The target is an SH3 domain-containing protein from Arenimonas.

Target sequence: MSTLKAINATVTGSQEGPDAIPLTLKPGDVVHVRHPHPDRPGYVWAEDGQLSAGWMPMDLVDTNAGQPQARAEYCSAELTVSPGDTVRLIWEDPAHGACWCEDRHSERGWIRNEHLRFEVPKD

Starting antibody Fv, with VH and VL each numbered sequentially: VH: EVQLVQSGAEVKKPGSSVKVSCKASGGTFSAPPLSWVRQAPGQGLEWMGVIDPKKDFTNYAQKFQGRVTITADESTSTAYMELSSLRSEDTAVYYCARNGDLLPAFAYWGQGTLVTVSS VL: NFMLTQPHSVSESPGKTVTISCTRSSGDIGDIYIQWYQQRPGSAPTTVIYEMNKRPSGVPDRFSGSIDSSSNSASLTISGLKTEDEADYYCQSFDFPTRVFVFGGGTKLTVL

All structures and binding effects here are computed predictions that only experiments could confirm.

The first round, VL D31Y + VL R99H, leaves predicted binding about the same. VL Asp31 only grazes target Arg34, while the tyrosine rests against target His35. At VL 99, histidine lies against target Ile21 as arginine does. The replacements may each be neutral or may offset one another, and the starting design remains the incumbent, the best so far.

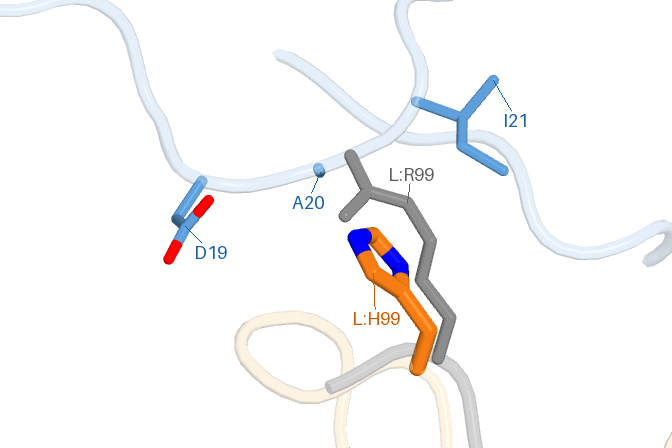
VL R99H near target Asp19, Ala20 and Ile21, with the old side chain gray, the new one orange and target residues blue. Here and below, any dashes link polar atoms that lie close in one sampled model; the text counts only contacts that most of the models share.

With VH P32H + VL Y33K, predicted binding is weaker. In the incumbent, VH Pro32 meets target Gln50 and VL Tyr33 lies against target Arg34. Lysine would put a positive charge beside that arginine, but the variant has no reliable modelled placement, so repulsion is only a guess.

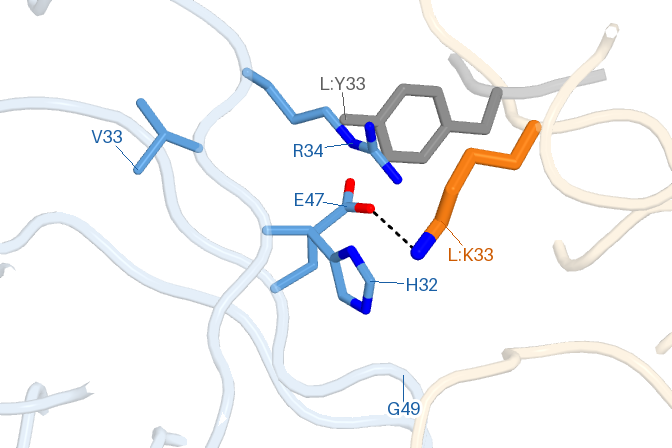
VL Y33K with target His32, Arg34 and Glu47.

VH L102N + VL M52D outperforms the incumbent in silico. VH Asn102 keeps leucine's contact with target Val30 and adds a backbone hydrogen bond to target His32. VL Met52 has no steady partner, whereas aspartate forms a salt bridge with target Arg34. Nearby, VL Tyr33 gains contact with target His32, while VH Pro32 loosens from target Gln50. Either new polar interaction could explain the gain, and both replacements carry forward.

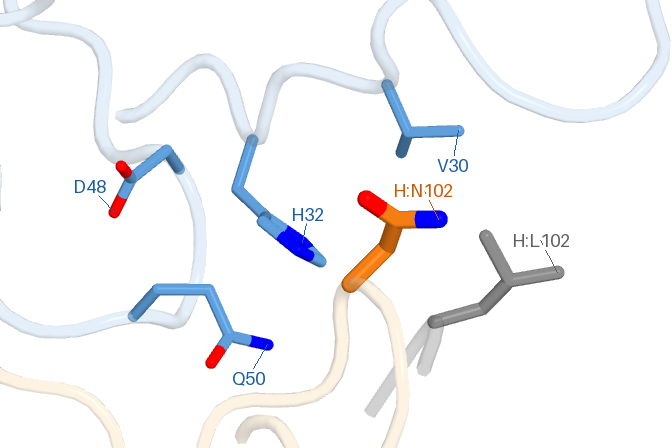
VH L102N with target Val30, His32, Asp48 and Gln50.

The predicted effect of VH L103Y is positive, and it joins the incumbent. Both side chains merely brush target Gly49 and Gln50, so direct contacts do not explain the result. The backbone of VH Asp101 gains a hydrogen bond to target Gln50, while VH Lys55 and Asn99 lose theirs to the target backbone. Tyrosine may act by adjusting the shape of CDR-H3.

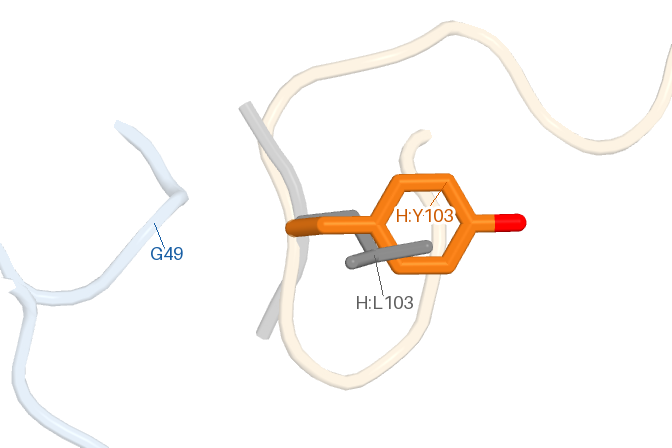
VH L103Y beside target Gly49.

VH N99S makes predicted binding far weaker. Asparagine only skims target Gly49 and Gln50, and serine forms a hydrogen bond to the latter. Further along CDR-H3, however, VH Asp101 loses its bond to target Gln50, and VH Asn102 loses target Val30 and His32. Asparagine probably supports a loop conformation worth more than the contacts gained here and elsewhere.

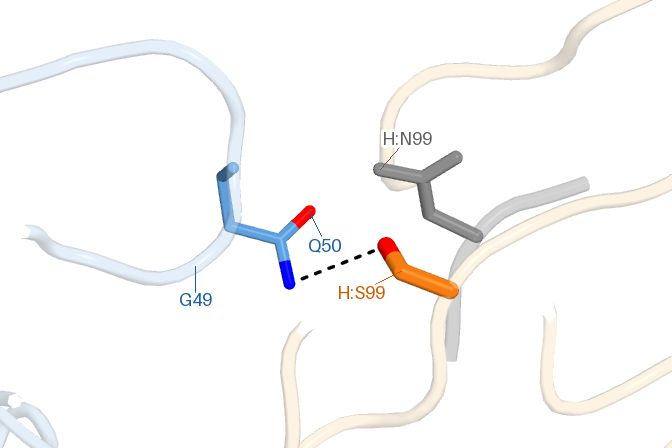
VH N99S beside target Gly49 and Gln50.

VL D31G + VL F96Y is inferior by the score. In CDR-L3, Phe96 nestles among target Ala20, Glu47, Leu51, Ser52 and Ala53, and tyrosine gives up Ala20 and Ser52 from that patch. Its hydroxyl may fit poorly there. Glycine at VL 31 sheds only marginal contacts, but could contribute by making CDR-L1 more flexible.

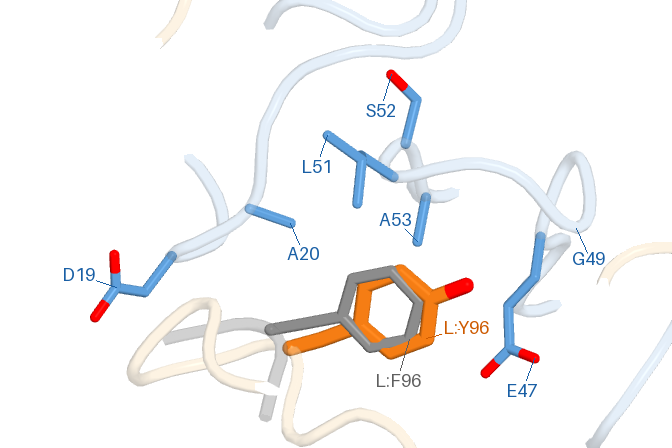
VL F96Y among target Ala20, Glu47, Leu51, Ser52 and Ala53.

Next, VL R99I underperforms in silico. In the current incumbent, VL Arg99 forms a salt bridge with target Asp19, donates a hydrogen bond to the backbone of target Ala20, and lies against target Ala20 and Ile21. Isoleucine keeps only the Ile21 contact, suggesting that arginine's charged tip matters.

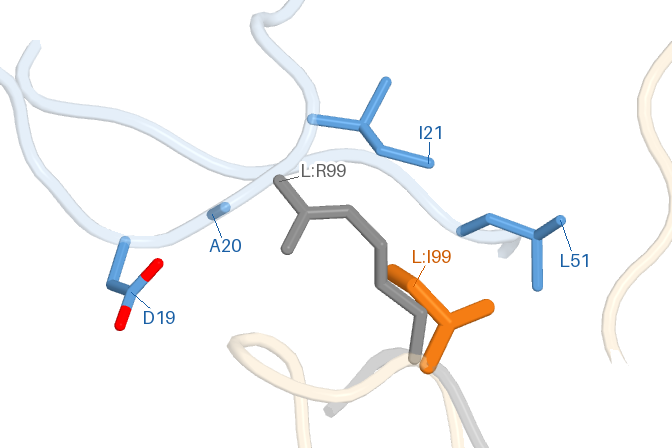
VL R99I with target Asp19, Ala20, Ile21 and Leu51.

For VL G30E + VL F96T, the predicted effect is strongly negative. VL 30 keeps its hydrogen bond to target Arg34, which is made through the backbone. Threonine at VL 96 touches only target Ala20, abandoning Glu47, Leu51, Ser52 and Ala53. Losing the broad aromatic surface is the likelier cause, although the pairing prevents a firm assignment.

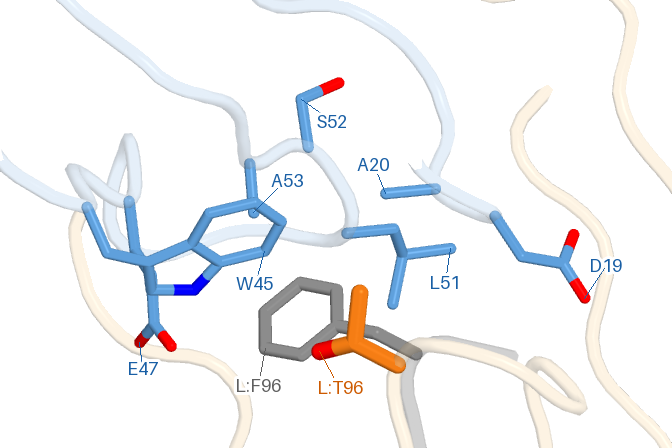
VL F96T among target Ala20, Glu47, Leu51, Ser52 and Ala53.

VL R99L gives weaker predicted binding. Like isoleucine, leucine reaches target Ile21 but cannot supply the polar bonds to target Asp19 and Ala20. Two differently branched side chains thus suggest that hydrophobic contact alone falls short here.

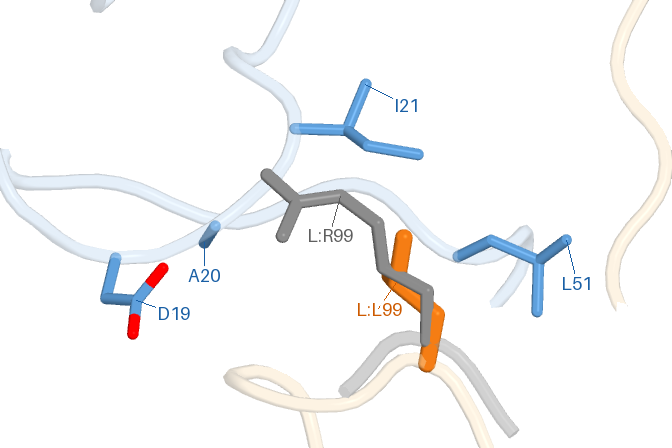
VL R99L with target Asp19, Ala20, Ile21 and Leu51.

VH N102F + VL Y33M is about level by the score, so the incumbent stays. Phenylalanine retains target Val30 but loses the backbone hydrogen bond to target His32. Methionine preserves tyrosine's contacts with target His32 and Arg34 and extends to Glu47. With hydrogen bonds also gained and lost elsewhere, the changes may cancel.

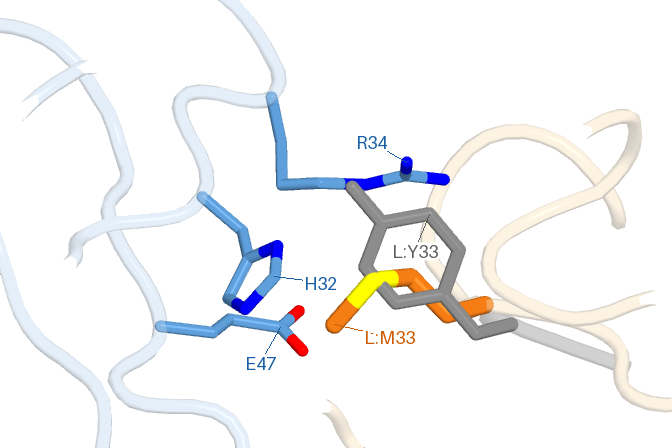
VL Y33M with target His32, Arg34 and Glu47.

The round with VH F57L + VL P97L has a negative predicted effect. VH Leu57 still meets target Ile21 and Leu51, while VL 97 trades target Asp19 for Ala20 and Trp45, and neighboring VL Phe96 loses target Ala20. The cost could come from the smaller side chain at VH 57 or from removing proline's restraint on CDR-L3.

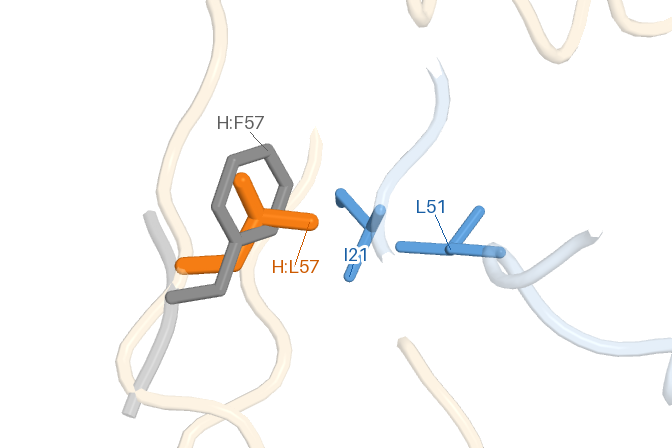
VH F57L beside target Ile21 and Leu51.

VH V50Q + VL Y33W is far inferior by the score. In the incumbent, VH Val50 touches target Leu51, and VL Tyr33 sits against target His32 and Arg34. The variant cannot be placed with confidence, so its contacts are unknown. A polar amide beside the leucine and a bulkier ring at VL 33 are both plausible burdens.

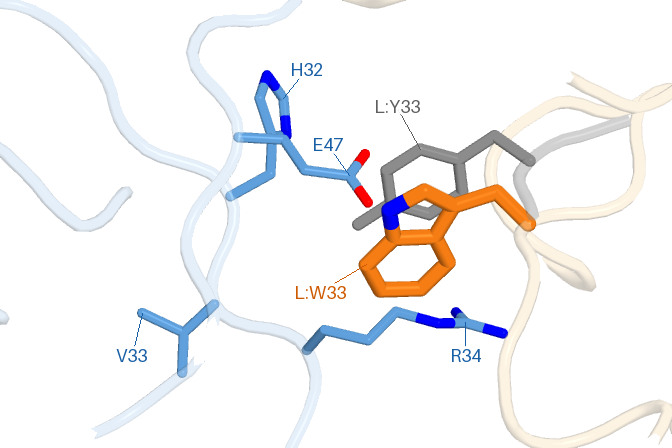
VL Y33W with target His32, Val33, Arg34 and Glu47.

With VH P33N + VL R99F, predicted binding is much weaker. The pair removes a proline that rests on target Gln50 and Leu51, along with the arginine that binds target Asp19. No dependable bound arrangement emerges. The earlier VL 99 variants suggest that losing arginine contributes, but proline's share is unresolved.

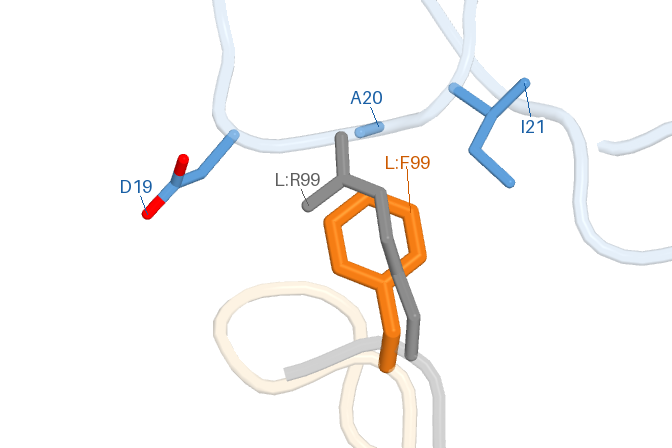
VL R99F near target Asp19, Ala20 and Ile21.

VH P32N + VL F94Y is superior by the score and becomes the incumbent. VH Pro32 hardly reaches target Gln50, whereas asparagine forms a hydrogen bond with it. VL Tyr94 keeps the ring contact with target Leu51 and adds a hydrogen bond to its backbone. VH Tyr103 also gains a backbone bond with target Gly49, though some contacts lapse, including VH Val50 with target Leu51. Both replacements appear to supply partners for polar target groups, and neither can take sole credit.

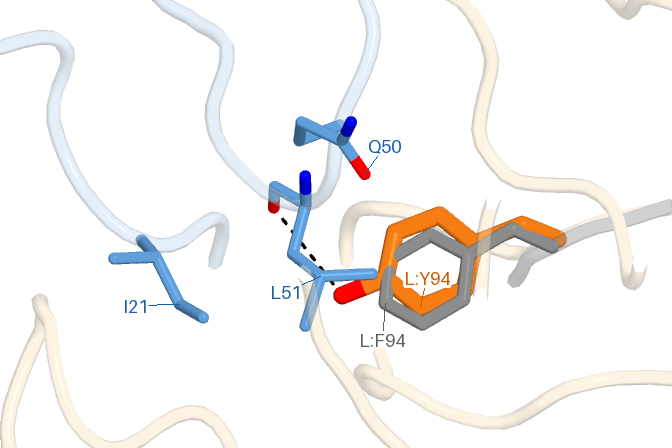
VL F94Y with target Ile21, Gln50 and Leu51.

VH F57M underperforms the new incumbent in silico. Phenylalanine spans target Ile21 and Leu51, but methionine holds only Ile21. A broad, rigid ring seems to cover this hydrophobic patch better than a flexible chain, which also fits the earlier round containing VH F57L.

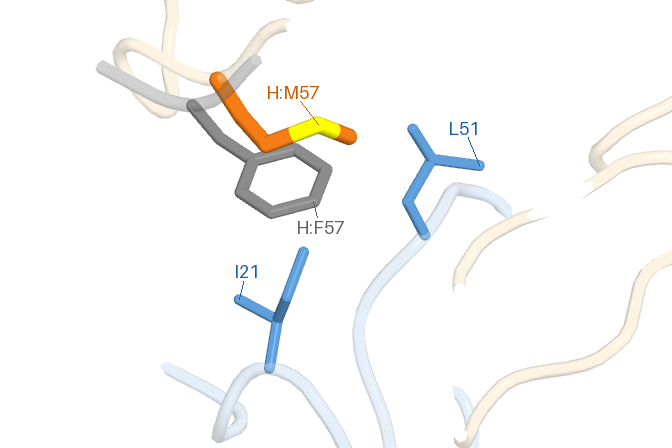
VH F57M beside target Ile21 and Leu51.

The best design in the series carries VH P32N + VH L102N + VH L103Y + VL M52D + VL F94Y, and its predicted binding is far stronger than that of the start.

Final design: VH: EVQLVQSGAEVKKPGSSVKVSCKASGGTFSANPLSWVRQAPGQGLEWMGVIDPKKDFTNYAQKFQGRVTITADESTSTAYMELSSLRSEDTAVYYCARNGDNYPAFAYWGQGTLVTVSS VL: NFMLTQPHSVSESPGKTVTISCTRSSGDIGDIYIQWYQQRPGSAPTTVIYEDNKRPSGVPDRFSGSIDSSSNSASLTISGLKTEDEADYYCQSYDFPTRVFVFGGGTKLTVL

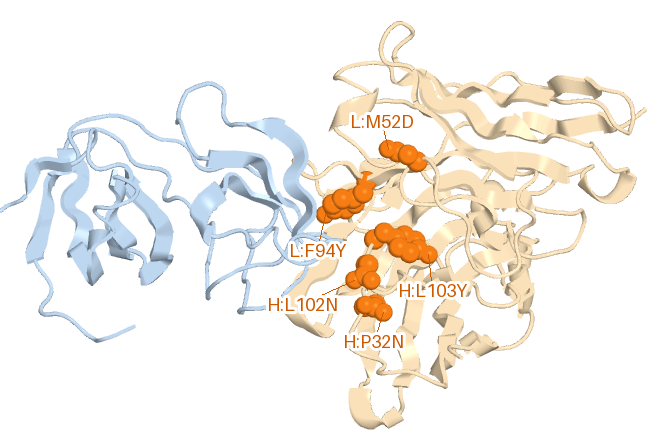
The whole final complex, with the target pale blue, the binder pale orange and side chains that differ from the start as orange spheres.

The predictions favor a binder that surrounds target Leu51 with rings: VH Pro33 and Phe57, and VL Tyr94, Phe96 and Phe101. Around them, they favor polar partners. VH Asn32, Asn99 and the Gly100 backbone bond to target Gln50, VH Lys55 pairs with target Asp48, and VL Arg99 offers a long, charged side chain to the target's Asp19 to Ile21 loop. VL Tyr33 and the backbones of VH Asn102 and VL Gly30 engage the target strand bearing His32 and Arg34. Tyrosine is preferred to leucine at VH 103, perhaps for loop shape. The case for VL Asp52 is less certain, since it is never tested alone and its salt bridge is absent from the final model.

The predictions argue against serine at VH 99, methionine at VH 57 and purely hydrophobic side chains at VL 99. Paired replacements add more tentative warnings against changing VL Phe96, putting lysine or tryptophan at VL 33, and placing polar amides at VH 33 or VH 50.